The target is the TipAS antibiotic-recognition domain-containing protein from an Actinomycetota bacterium.

Target sequence: MQSNYHSSQYQNNYTKEQNQQFTEQFSLITARFQELMLQGLPPTSEEAQAAVKAQYEFTTQFWQPNKEAFKSLAMTYILPTEYSKFYQKLGDGLGQYVYEAICYWSDNNLN

Starting nanobody, numbered sequentially along the chain: QVQLQESGGGLVQPGGSLRLSCAASGTSSRLILMGWYRQAPGKERELVASILFPVLAFYAESVEGRFTISRDNVKNTLYLQMNSLKPEDTAMYYCRDLISQSWGQGTQVTVSS

Structure prediction before any mutation:
């Protein structure tokens, strides 16, 4: 029924090549979280925290969030929104997993 | 604080097109997680389209293929191109910055013959 999310339907001021690279980076980070969750590694694990660091560094290409802002970004993964539906389709509980990982990392690394 | 102002609404016949604009001002808005929502009389406000970090777009099933979200970071403006409008699209349309949880005041779209 619903087969994909349209990363190329969103027009902005970046070049097509830049948008493709951003999509690839985001996909790799998300796939890493899926892998870690499926392995049973907790969101507070060293491996998950390294994945959050990668997410943060990716985010800073567009925006420099403080602790509350980064947690607010992560909250969108668990609110009853299309964002949480996106993560749910990738794996049961993935939105919650990433949210918890980001919250823990933010508490330990951001002001 | 982010301030958001929608414009571009109006009365249009079925099958017509409109382009909504959302101008952001005040504290810096990066337009990172932005969405268009709509509320018809007697109904709850619902998501229409959003941009998801930083290149993905998400659309409600009812508008997929007809509506296109876009942004211009230079003008600090979010757009919603609405084509093939139907009477069911009649609503007050709001833009929202999901990070700051800010809402605009809304712009009315009425699709009627």
């Amino acid at each position: 029924m619903q087969s994909n999310y349209h990363s190329s339907q969103y027009q902005n001021n970046y070049t097509k090549e830049q948008n493709q690279q951003f999509t690839e980076q985001f996909s790799l980070i998300t796939a890493r979280f899926q892998e870690l969750m499926l392995q049973g590694l907790p969101p507070t694990s060293e491996e998950a925290q390294a994945a959050v660091k990668a997410q943060y560094e990716f985010t800073t290409q567009f925006w420099q969030p403080n602790k509350e802002a980064f947690k607010s970004l992560a909250m969108t993964y668990i609110l009853p929104t299309e964002y949480s539906k996106f993560y749910q389709k990738l794996g049961d509980g993935l939105g919650q997993y990433v949210y918890e990982a980001i919250c823990y990392w933010s508490d330990n690394n951001l002001n | 604080q982010v301030q958001l102002q929608e414009s571009g609404g109006g009365l249009v016949q079925p099958g017509g097109s409109l382009r909504l604009s959302c101008a952001a001002s005040g504290t810096s808005s990066r337009l990172i997680l932005m969405g268009w929502y709509r509320q018809a009389p007697g109904k709850e406000r619902e998501l229409v389209a959003s941009i998801l970090f930083p290149v993905l777009a998400f659309y409600a099933e009812s508008v997929e293929g007809r509506f296109t979200i876009s942004r211009d970071n230079v003008k600090n403006t979010l757009y919603l191109q609405m084509n093939s409008l139907k009477p069911e699209d009649t609503a007050m349309y709001y833009c929202r910055d999901l990070i700051s949880q800010s809402w605009g005041q809304g712009t009315q779209v009425t699709v009627s013959s």

Nothing here is measured in the lab: every structure and every effect on binding is a model's prediction.

Round 1. L31A: keep or toss, binding-wise?

Prediction: Either, as binding is about the same. The starting design remains the template, the best design so far and the one each mutation is compared with. Binder position 31, in CDR1, has no steady contact with the target as leucine or as alanine, so trimming it probably removes little of use. Some contacts shift elsewhere, including new backbone hydrogen bonds from CDR2 to target S8 and Y10, with no net benefit.

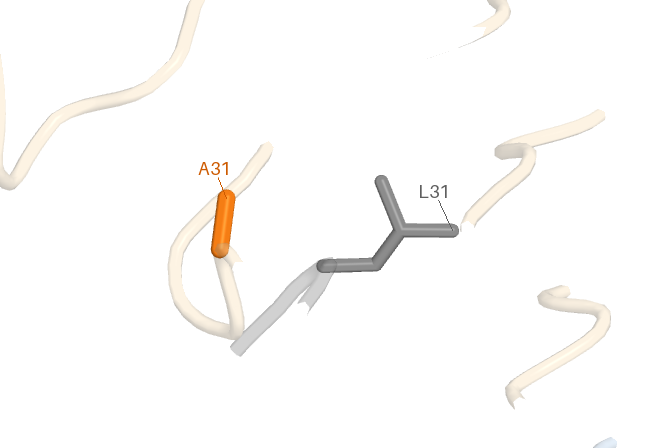
L31A, with no target residue near enough to draw; close-ups show the old side chain in gray, the new one in orange and target residues in blue. These views use one predicted model apiece and draw its polar contacts as dashes; a bond that most other predictions lack is treated as absent in the text.

Round 2. What effect does R30S have on the binder's affinity for the target?

Prediction: No discernible effect, and the template stays. In CDR1, the binder's R30 lies against target W63, whereas the shorter serine only grazes it. Arginine can cover an aromatic ring well, but this particular contact seems to contribute little.

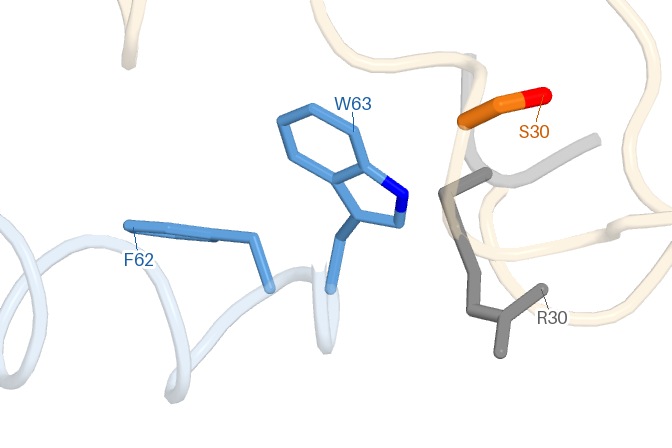
R30S beside target F62 and W63.

Round 3. Following F53M, how does the binder compare with the template?

Prediction: It binds worse, so the mutation is dropped. The binder's F53, in CDR2, nestles among target F26, F58 and F62, all on helices. Methionine keeps only target F58. It is hydrophobic too, but a flexible chain probably fills this aromatic cluster less well than a broad, rigid ring.

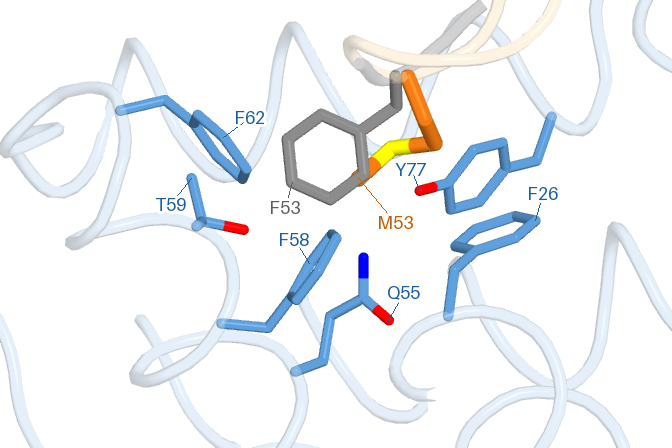
F53M among target residues including F26, F58 and F62.

Round 4. Which direction does affinity move with F58K in the binder?

Prediction: Sharply downward, and the template is unchanged. The binder's F58, in CDR2, rests against target E82. A lysine might look like a natural partner for that glutamate, yet the variant cannot be placed on the target with confidence. No new contacts can be trusted, but the result suggests that an opposite charge is no substitute for the ring.

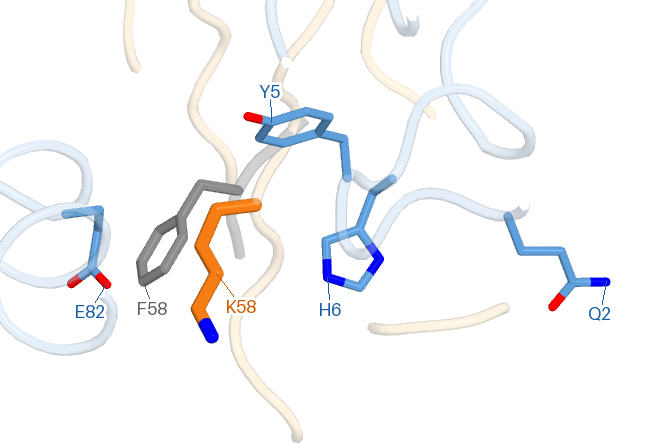
Binder F58K with target Y5, H6 and E82.

Round 5. Would the L98A variant be preferred over the template for engaging the target?

Prediction: Yes, it binds far better and becomes the template. Binder position 98, in CDR3, touches target Y83 both as leucine and as alanine, so the gains appear elsewhere. The backbone of binder M34 now hydrogen-bonds to target Y83, binder S50 hydrogen-bonds to target E82, and binder L52 reaches target F26. Binder R71 stops leaning on target Y10. A plausible reading is that leucine crowds the helix carrying E82 and Y83, and alanine lets it settle against the nanobody.

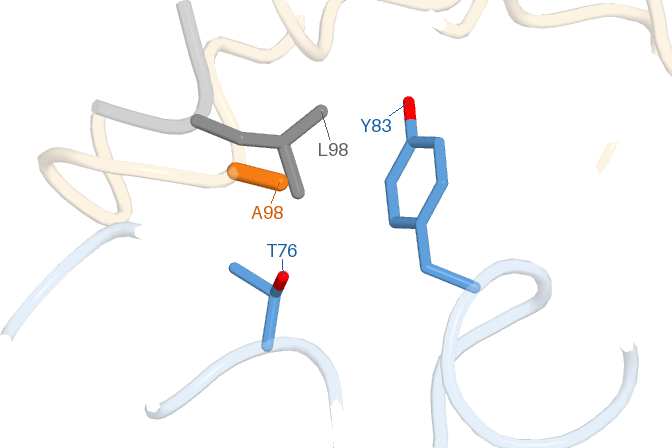
L98A next to target T76 and Y83.

Round 6. F53Y: keep or toss, binding-wise?

Prediction: Keep; binding improves, and the template now carries L98A and F53Y. With L98A in place, the binder's F53 lies against target Y10, N12, Y14 and F62. Tyrosine instead sits among target F26, F58, T59 and F62, hydrogen-bonding to T59 while its backbone bonds to target Y10. Binder L52 also gains target F86. Tyrosine retains the ring that methionine lacks, and its hydroxyl probably anchors that ring in the aromatic cluster.

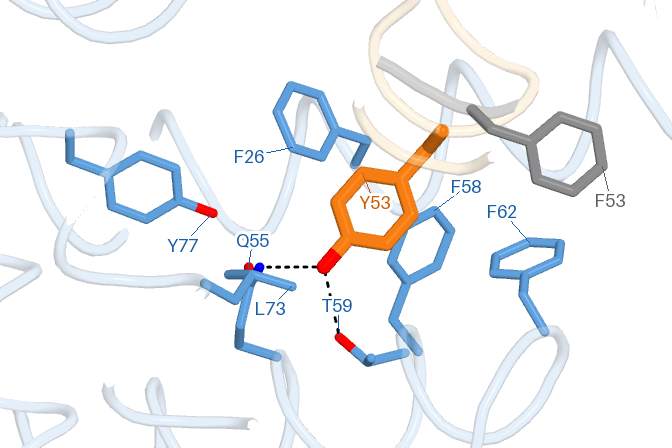
F53Y with target residues including F26, F58, T59 and F62.

Round 7. What effect does S28K have on affinity for the target?

Prediction: Affinity decreases greatly, so serine stays. The binder's S28, in CDR1, sits against target W63, while lysine finds no lasting partner. Farther away, binder L52 loses target F86, and binder A57 and Y59 lose backbone hydrogen bonds to target H6 and N4. A long, charged side chain may fit poorly beside W63 and shift the binder, though the local change does not fully explain these distant losses.

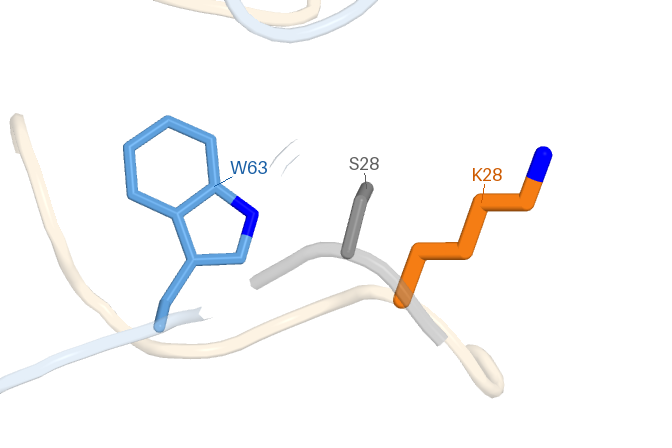
S28K beside target W63.

Round 8. Following L33A, how does the binder compare with the template?

Prediction: It binds better, and L33A joins L98A and F53Y in the template. The binder's L33, in CDR1, touches target T76 and Y83, and alanine retains only Y83. Binder I32 gains target L73 and binder L56 gains target F26, while binder L52 loses target F26 and F86. As at position 98, less bulk near target Y83 may let the neighbours seat more comfortably, even at the cost of a direct contact.

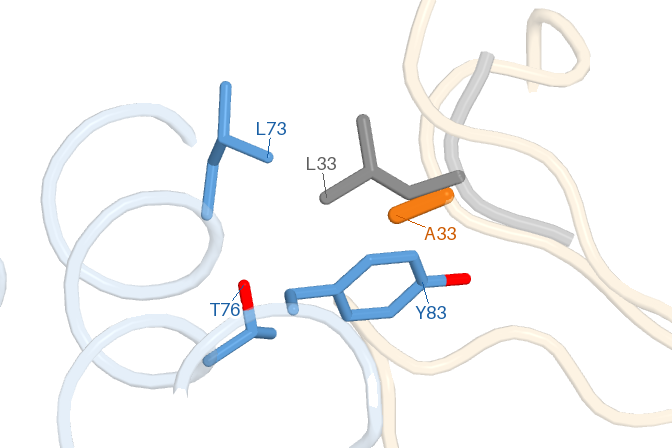
L33A with target L73, T76 and Y83.

Round 9. Which direction does affinity move with F58I in the binder?

Prediction: Steeply downward, so the template holds. The binder's F58 now spans target E82, Y83 and F86. Isoleucine leaves all of them and touches Y5, in the target's N-terminal loop. Binder S28 and Y53 also lose their backbone hydrogen bonds to target W63 and Y10, and new contacts with target Y83 elsewhere do not compensate. Hydrophobicity alone seems insufficient, perhaps because a short, branched side chain cannot cover the helix as a flat ring does.

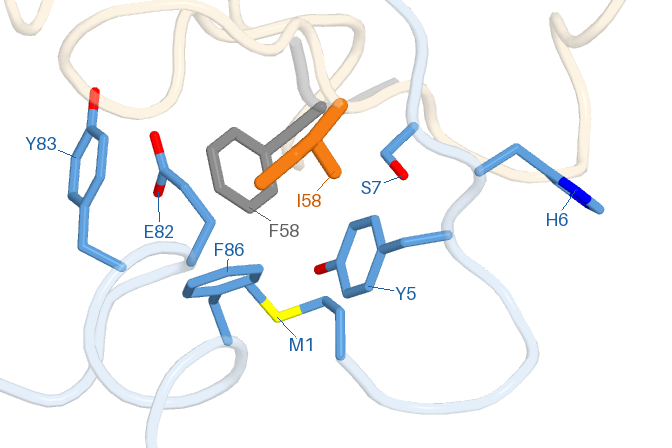
Binder F58I with target residues including Y5, E82, Y83 and F86.

Round 10. Would the I99F variant be preferred over the template for engaging the target?

Prediction: No, the template binds far better and is retained. The binder's I99, in CDR3, fits against target W63, S72 and L73. With phenylalanine there is no reliable model of the complex. The ring may be too large or the wrong shape for this spot, although no trustworthy contacts are available to show it.

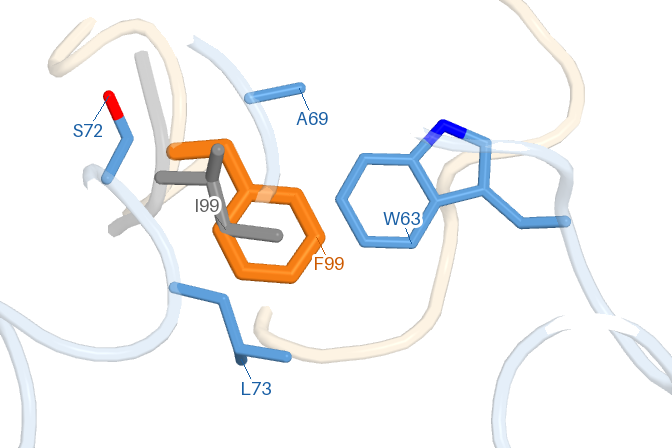
I99F with target W63, A69, S72 and L73.

Round 11. S50H: keep or toss, binding-wise?

Prediction: Toss; binding worsens greatly. The binder's S50, in CDR2, sits close against target E82 and hydrogen-bonds to it. Histidine can also donate a hydrogen bond, but the variant's position on the target is uncertain. The likely difficulty is space, since serine offers its hydroxyl on a very short side chain.

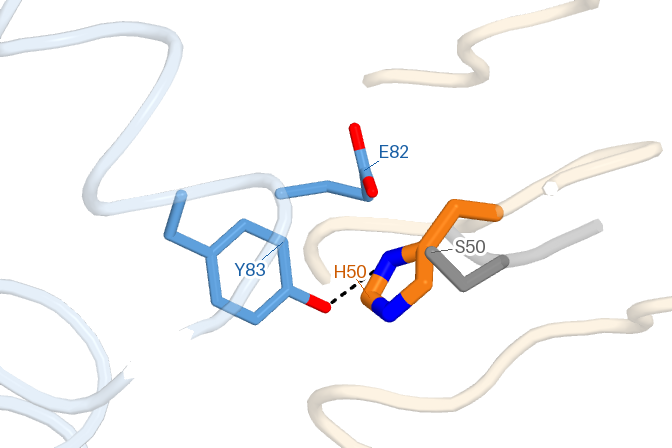
S50H beside target E82 and Y83.

Round 12. What effect does F58H in the binder have on affinity for the target?

Prediction: Affinity decreases substantially, and phenylalanine stays. Histidine gives up target E82, Y83 and F86 and merely brushes target Y5. As with isoleucine, the backbone hydrogen bonds of binder S28 and Y53 disappear, and binder I32 loses target L73. Histidine is flat, but smaller and more polar than phenylalanine. Together, lysine, isoleucine and histidine suggest that this site needs a ring that is both broad and nonpolar.

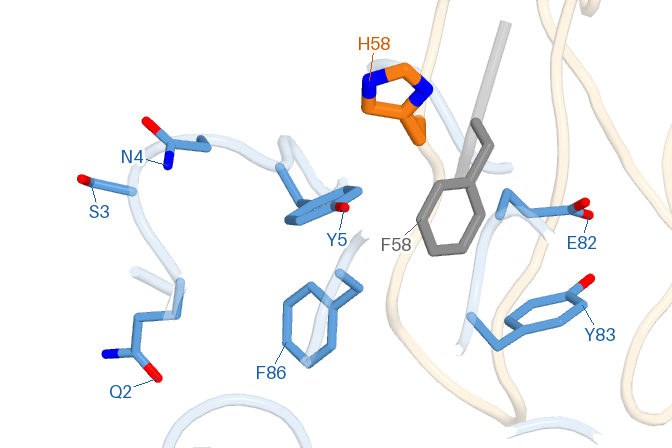
Binder F58H with target residues including Y5, E82, Y83 and F86.

Round 13. Following S50Y, how does the binder compare with the template?

Prediction: It binds far worse, so the mutation is discarded. Tyrosine loses serine's hydrogen bond and close fit to target E82, and lies against target T76 instead. Binder A33 loses target Y83, and binder I32 trades target L73 for F62. Both side chains have a hydroxyl, but tyrosine's probably sits too far out to serve E82, and its bulk appears to rearrange the interface.

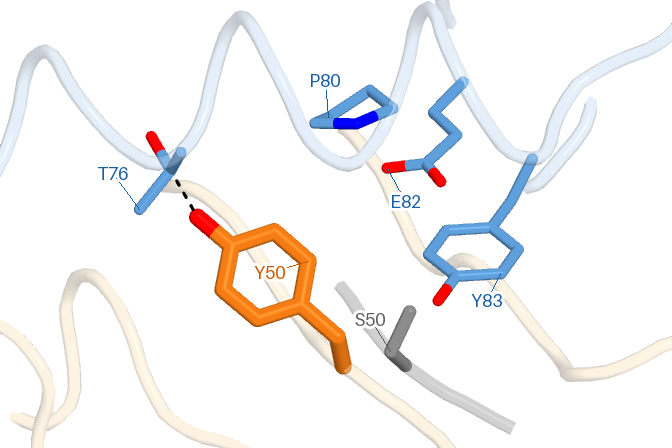
S50Y with target T76, P80, E82 and Y83.

Round 14. Which direction does affinity move with I99Y?

Prediction: Far downward, leaving the template as it is. Like the binder's I99, tyrosine touches target W63 and S72, but it reaches target A69 in place of L73. Binder S28 also loses its backbone hydrogen bond to target W63. Since phenylalanine fares badly too, the ring is a likelier cause than the hydroxyl, and a compact aliphatic side chain seems better matched to this patch.

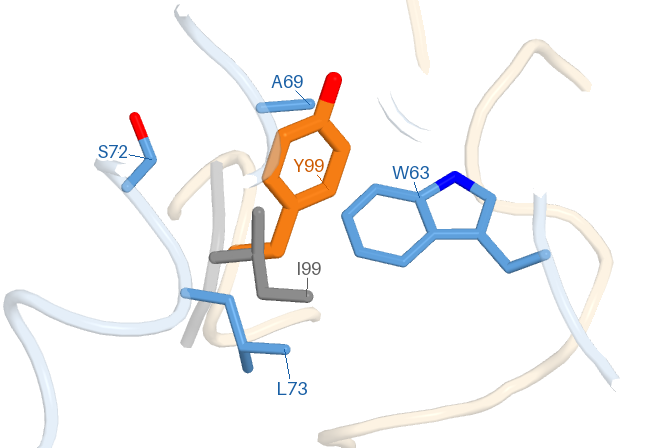
I99Y with target W63, A69, S72 and L73.

Round 15. Would the S50K variant be preferred over the template for engaging the target?

Prediction: No, the template binds much better and stays. Lysine could in principle replace the hydrogen bond from binder S50 to target E82 with a salt bridge, but no dependable bound arrangement emerges. Histidine, tyrosine and lysine differ in chemistry and all exceed serine in size, which points to limited room here.

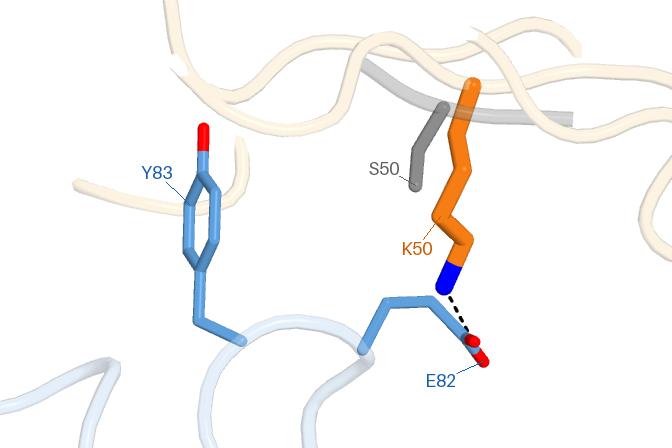
S50K beside target E82 and Y83.

Round 16. Y53F: keep or toss, binding-wise?

Prediction: Toss; binding worsens. This reverses round 6, now with L33A present. Without the hydroxyl, the binder's ring loses the hydrogen bond to target T59 and leaves target F26 and F58, returning to target Y10, N12 and Y14 while keeping F62. Its backbone bond to target Y10 goes too. The same switch in both backgrounds supports the idea that the hydroxyl holds the ring in the cluster.

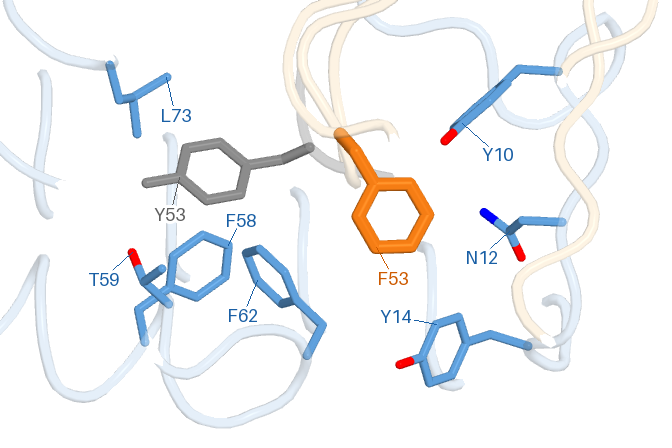
Y53F with target residues including Y10, N12, Y14, T59 and F62.

The best design overall is the template from round 8, carrying L33A, F53Y and L98A. It is predicted to bind far better than the starting nanobody, with a confidently modelled interface.

Final sequence: QVQLQESGGGLVQPGGSLRLSCAASGTSSRLIAMGWYRQAPGKERELVASILYPVLAFYAESVEGRFTISRDNVKNTLYLQMNSLKPEDTAMYYCRDAISQSWGQGTQVTVSS

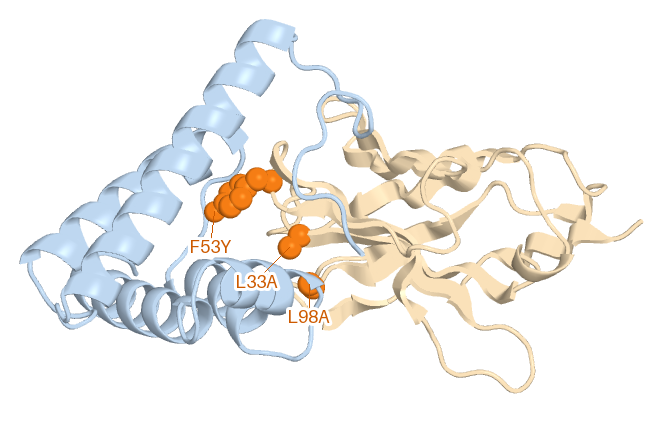
The final complex, with the target in pale blue, the binder in pale orange and the side chains that differ from the start as orange spheres.

For this target, the predictions favor a binder whose CDR2 carries much of the interface. Binder position 53 does best with tyrosine, offering a ring to target F26, F58 and F62 and a hydroxyl to target T59. Binder position 58 does best with phenylalanine, laid across target E82, Y83 and F86. In the model, binder P54, V55 and L56 extend the hydrophobic contact, and framework S70, R71 and N73 hold the target loop from Y10 to Y14, though none of these was varied.

Around target E82 and Y83, the predictions favor small side chains: serine at binder position 50 for its hydrogen bond, and alanine at 33 and 98, apparently to leave room. Near target W63, they favor isoleucine at binder position 99 and serine over lysine at 28, while positions 30 and 31 tolerate the smaller residues tried. They argue against bulk at 50, aromatic rings at 99, giving up the ring at 53 or the phenylalanine at 58, and placing a lysine at 50 or 58 simply because the target has a glutamate nearby.